The target is a TIGR02444 family protein: MSQHARLPLTLDQLWQFSLQYYSAREIKEACLHLQNHFHGNVNLLLMLKWLDEAKLTFAPQDWSKITQSLGNIESLLRDYRELRRKLKVHVSDSLYKETLHFELQLEKQQQTALVNCINSLTLTDCEHPHLVEQYCLQLGAERLVRIFIQPVSSQSHNL

The starting binder is a nanobody, numbered sequentially along its chain: QVQLQESGGGLVQAGGSLRLSCAASGYTYSPLEMGWYRQAPGKEREFVAAININGYTSYADSVKGRFTISRDNAKNTVYLQMNSLKPEDTAVYYCAADLLFTSDEKYWGQGTQVTVSS

All structures and binding outcomes here are computed predictions, not experimental measurements.

## Step 1: I53Q

Is I53Q a good idea or a bad idea for binding?

Neither, really: predicted binding holds steady, and the starting design remains the parent for the next edits. In CDR2, I53 rests against target L19, whereas the more polar glutamine only grazes target W15 and L19. The binder shifts and its E33 gains a salt bridge to target K28, which may compensate.

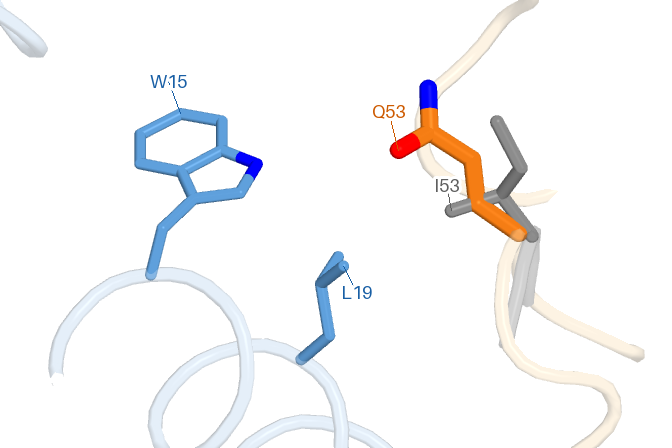
I53Q near target W15 and L19, with the old binder overlaid on the new pose, the old side chain gray, the new one orange and target residues blue. In every panel, a dashed line is a polar contact in that particular model; the discussion ignores those that don't recur across predictions.

## Step 2: N52E, N54P, D98T

Would N52E, N54P and D98T together hurt the binder's grip?

Yes, predicted binding weakens greatly, so the parent stays. Its N52 and N54 hydrogen-bond to target S23 and, for N54, the Q20 backbone, while D98 in CDR3 pairs with target K28. The variant cannot be placed reliably, so the loss of these polar links is only a plausible cause.

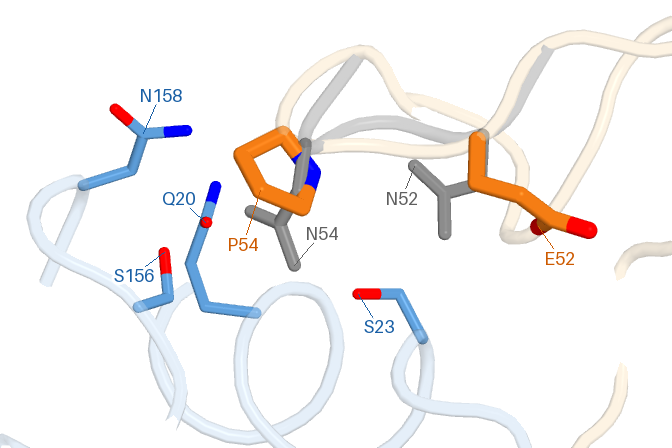
N52E and N54P overlaid on the parent's pose, near target Q20 and S23.

## Step 3: N54T

N54T would impair recognition of the target. True?

Not true; modelled recognition stays about level, and the edit is not kept. Threonine gives up the asparagine's hydrogen bonds to target Q20 and S23 and merely brushes Q16 and L19. Those bonds seem dispensable in the shifted pose, where binder E33 reaches target K28 and binder F47 meets target R25.

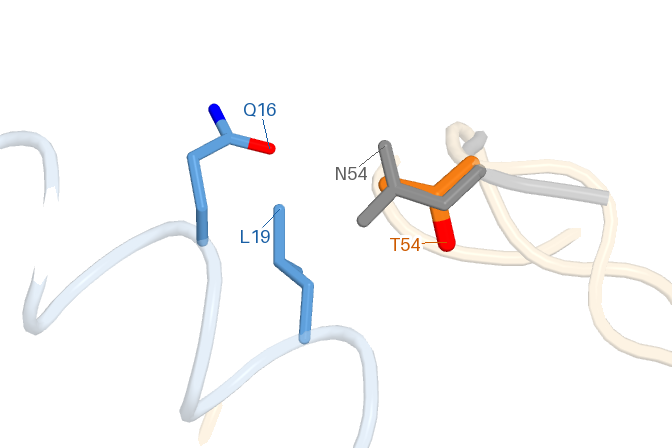
N54T near target Q16 and L19, with the old binder overlaid on the new pose.

## Step 4: F101T

Does the F101T variant hold on more tightly?

Seemingly not; its predicted grip is similar, and the parent stays. In CDR3, F101 nestles among target W15, S18, L19, Y22, L46 and E107. Threonine trades that packing for contact with target L104 but keeps the backbone hydrogen bond to Y22, suggesting that the ring matters less than its surroundings imply.

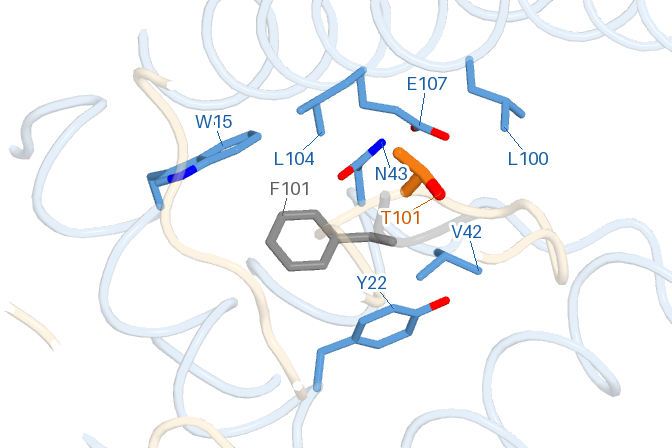
F101T among target W15, Y22, L104 and E107.

## Step 5: L32A, F101Y, K106R

Up, down or flat: how do L32A, F101Y and K106R affect binding?

Down, in the prediction, so all three are dropped. Alanine in CDR1 loses the leucine's contacts with target L19, Y22 and S23. As the pose shifts, binder Y101 hydrogen-bonds to target N43 but loses the backbone bonds to Y22 and E107. Binder R106 puts positive charge near target R25 and K28. Any of these could contribute.

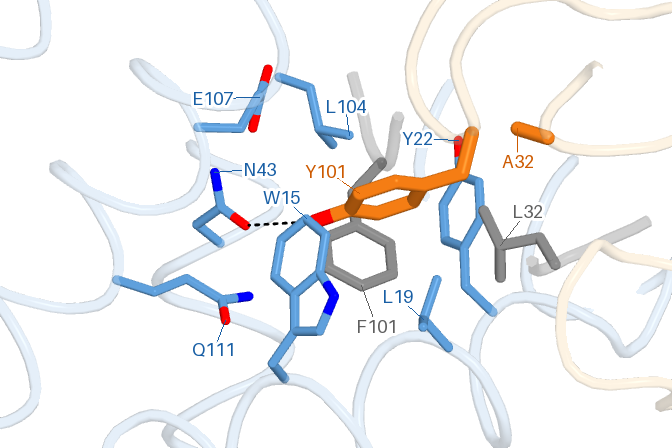
F101Y and L32A with target W15, L19, Y22 and N43.

## Step 6: N52L, T102D

In which direction do N52L and T102D push binding?

Downward, as modelled, and the parent stays. Leucine touches target L19 and S23 but cannot make the asparagine's hydrogen bond. Binder T102 hydrogen-bonds to target Q35, R81 and E107; aspartate exchanges that network for a salt bridge to R81. It also sits near target E103 and E107, where repulsion may outweigh the new attraction.

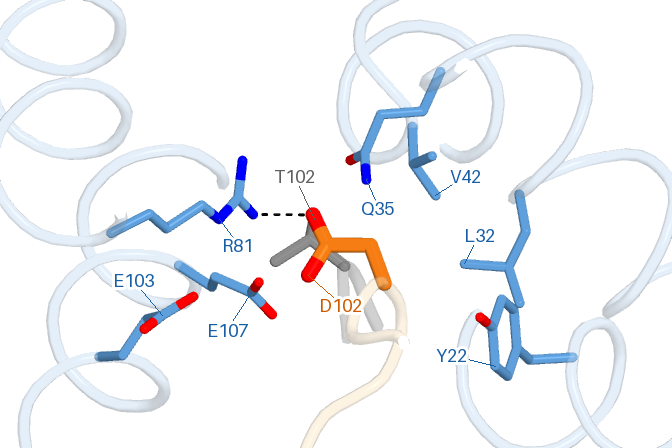
T102D with target Q35, R81, E103 and E107.

## Step 7: L99W

How about L99W: good idea or bad idea?

Good idea: predicted affinity rises sharply, and this variant becomes the parent. The CDR3 leucine only skims target L104 and E107, while the broad tryptophan ring lies against L104. Elsewhere, binder E105 gains a salt bridge to target R84, and binder V2 and S103 gain hydrogen bonds to target K97 and E103, respectively. The benefit may therefore extend beyond the ring itself.

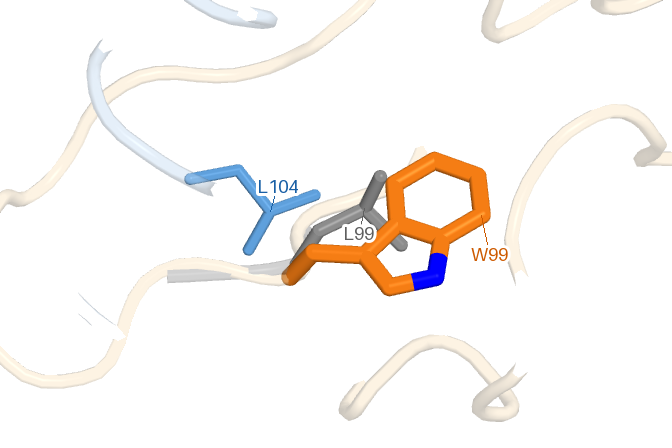
L99W beside target L104.

## Step 8: L100T, F101L

Would L100T with F101L weaken the binder's hold?

No, the pair improves predicted binding and is carried forward. Binder L100 contacts target E103, L104 and E107, whereas threonine sits against target L100 and E103. Binder L101 narrows its packing to target Y22 but preserves the backbone bonds to Y22 and E107. The pose shifts, so the smaller side chains may let the loop settle better, though neither edit can be credited alone.

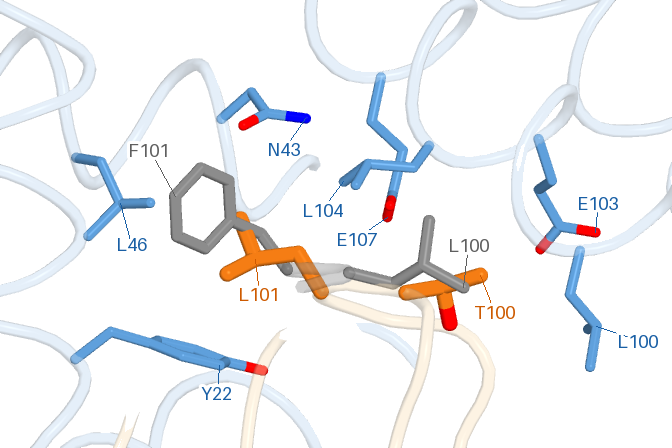
F101L and L100T with target Y22, L100, E103 and E107.

## Step 9: Y29Q, Y107L

Is it true that Y29Q and Y107L would impair recognition?

No; computed recognition is about the same, and the parent stays. Glutamine in CDR1 keeps the contact with target H101 and adds a hydrogen bond to K97. Leucine in CDR3 loses the tyrosine's packing against target Y96, K97 and L100. Gain and loss may cancel, or both may be minor.

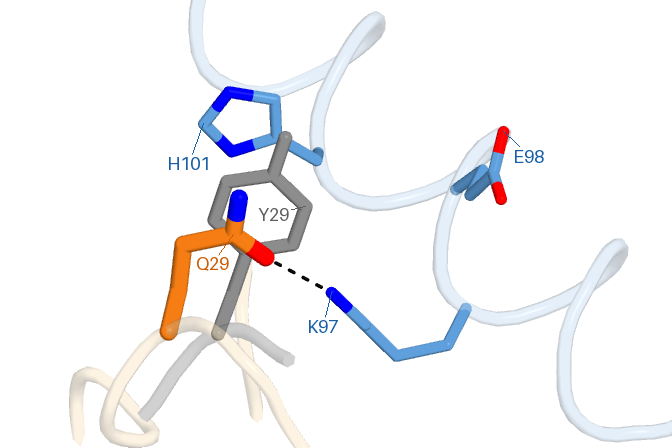
Y29Q near target K97, E98 and H101.

## Step 10: L32V, T57R, S58L

Does the binder grip more tightly with L32V, T57R and S58L?

Seemingly not; its predicted grip loosens greatly, and the edits are dropped. Valine keeps contact with target L19 but swaps W15 for L104. In CDR2, where T57 and S58 touch the target only lightly, arginine finds no lasting partner and leucine presses against target S23 and A24. Binder F47 also loses target R25, and binder N54 loses target Q16 and L19, hinting that the added bulk unsettles this edge.

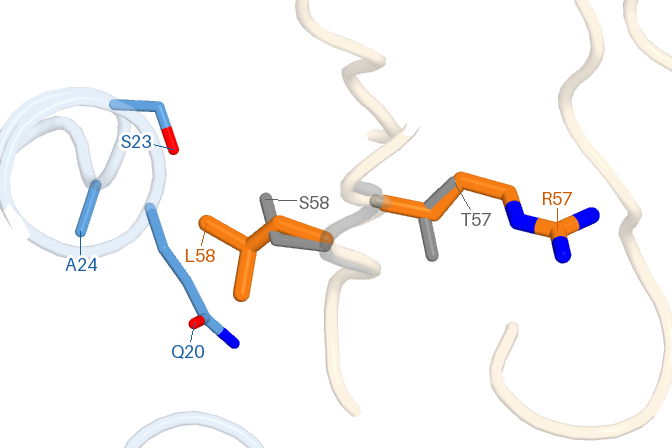
S58L and T57R near target Q20, S23 and A24, with the old binder overlaid on the new pose.

## Step 11: Y27W

Does Y27W leave binding up, down or flat?

Flat, by prediction, so the parent keeps its tyrosine. Either ring in CDR1 lies against target K97, and the larger one finds no additional partner.

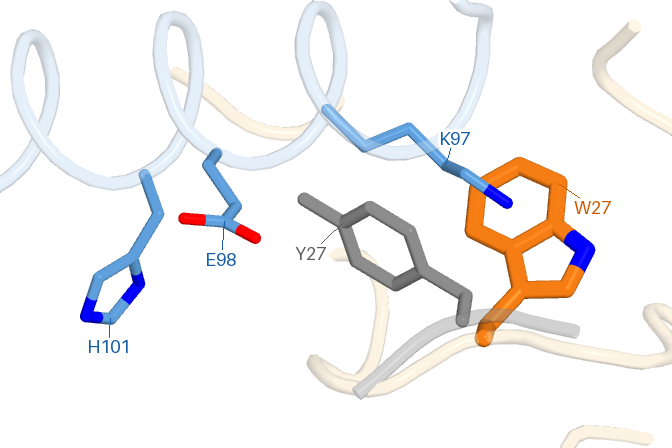
Y27W beside target K97, E98 and H101.

## Step 12: N52T, S58G, S103E

Which way do N52T, S58G and S103E move binding?

Steeply downward in the model, and none is kept. Threonine touches target S23 but loses the asparagine's hydrogen bond to the target L19 backbone, while glycine, like the serine it replaces, makes little contact. Replacing the lightly engaged binder S103 with glutamate creates salt bridges to target R81, R84 and R85, but places it near the target's own E103. That repulsion, or the CDR2 edits, may outweigh the bridges.

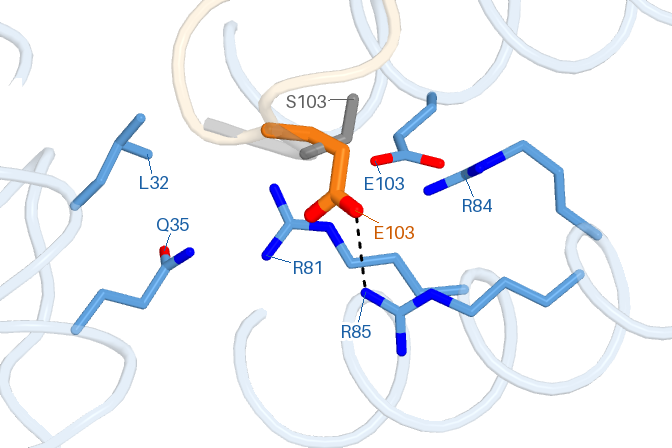
S103E among target R81, R84, R85 and E103.

## Step 13: N54G, T57D, W99L

Are N54G, T57D and W99L a good idea or a bad one?

A good one: predicted affinity rises, making this the parent. Glycine gives up a hydrogen bond to target Q16, aspartate grazes target S23 and H157 as threonine does, and leucine matches tryptophan's contacts with target K97 and L100. Binder N52 and I53 gain packing against target L19, perhaps because glycine frees the loop, and binder T102 gains a hydrogen bond to target Q35. Tryptophan, so helpful in step 7, appears dispensable in this setting.

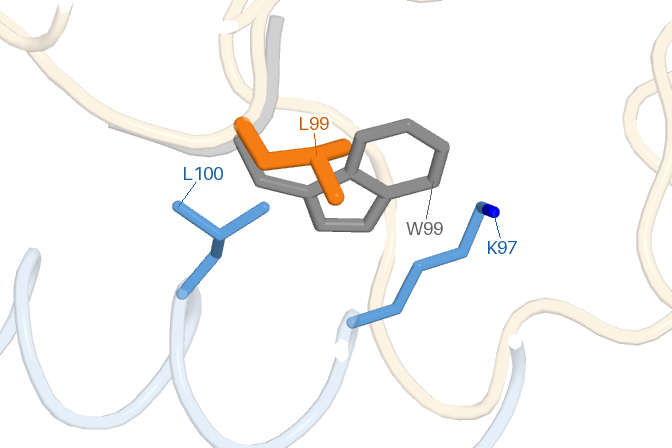
W99L beside target K97 and L100.

## Step 14: Y29I, G54Y, S103I

Would Y29I, G54Y and S103I hurt the grip?

Yes, predicted binding is far weaker, so the parent stays. Binder I29 retains contact with target H101. At two previously light contacts, binder Y54 now meets target W15, Q16 and L19, and binder I103 meets target R84. However, binder N52 loses its packing against target L19, and binder T102 its side-chain bond to target Q35. The larger side chains may be disturbing their neighbours.

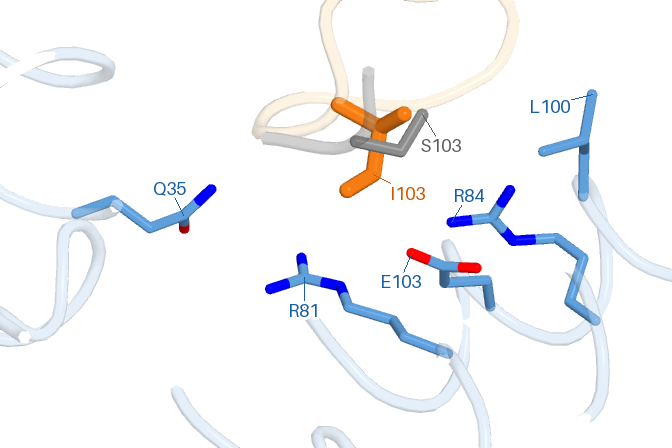
S103I with target Q35, R81, R84 and E103.

## Step 15: D57G, L99I

D57G with L99I would impair recognition. True?

Not true; predicted recognition holds steady, and the parent is retained. Binder position 57 stays at the fringe near target S23 and H157. Isoleucine keeps leucine's contacts with target K97 and L100 and adds H101, as suits a conservative hydrophobic swap.

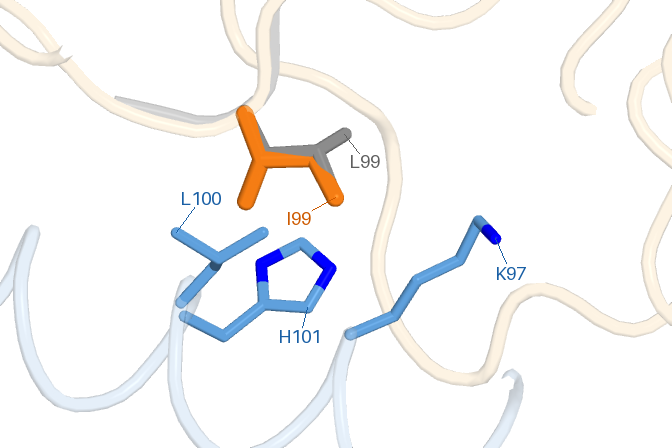
L99I with target K97, L100 and H101.

## What does this target want from a binder?

The best design comes from step 13 and is predicted to bind far better than the start. It carries N54G, T57D, L100T and F101L: QVQLQESGGGLVQAGGSLRLSCAASGYTYSPLEMGWYRQAPGKEREFVAAINIGGYDSYADSVKGRFTISRDNAKNTVYLQMNSLKPEDTAVYYCAADLTLTSDEKYWGQGTQVTVSS

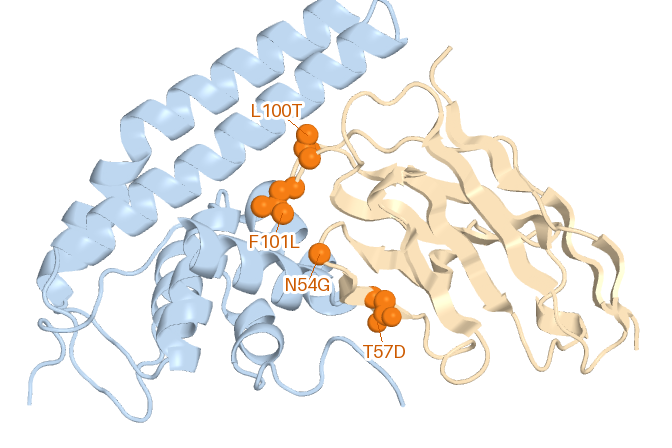
The final complex, with the target pale blue, the binder pale orange and side chains that differ from the start as orange spheres.

The predictions favor an interface built around CDR3. The backbone of binder L101 bonds to target Y22 and E107, and its side chain need not be aromatic. Small, neutral binder T102 hydrogen-bonds to target Q35, R81 and E107. A hydrophobic residue at binder position 99 covers target K97 and L100, with the compact T100 alongside.

Acidic side chains suit the basic patches: binder E33 pairs with target R25 and K28, binder D98 with target K28, and binder E105 with target R84 and K88. Around target W15 and L19, the favored binder has leucine at 32, a hydrogen-bonding asparagine at 52, glycine at 54 and serine at 58. Binder positions 27, 29, 53 and 107 appear more tolerant.

The predictions argue against acids at binder positions 102 and 103, near target E103 and E107, against added bulk at binder positions 54, 58 and 103, and against replacing binder L32 or N52. These cautions all come from combined edits, so the blame for any one remains uncertain.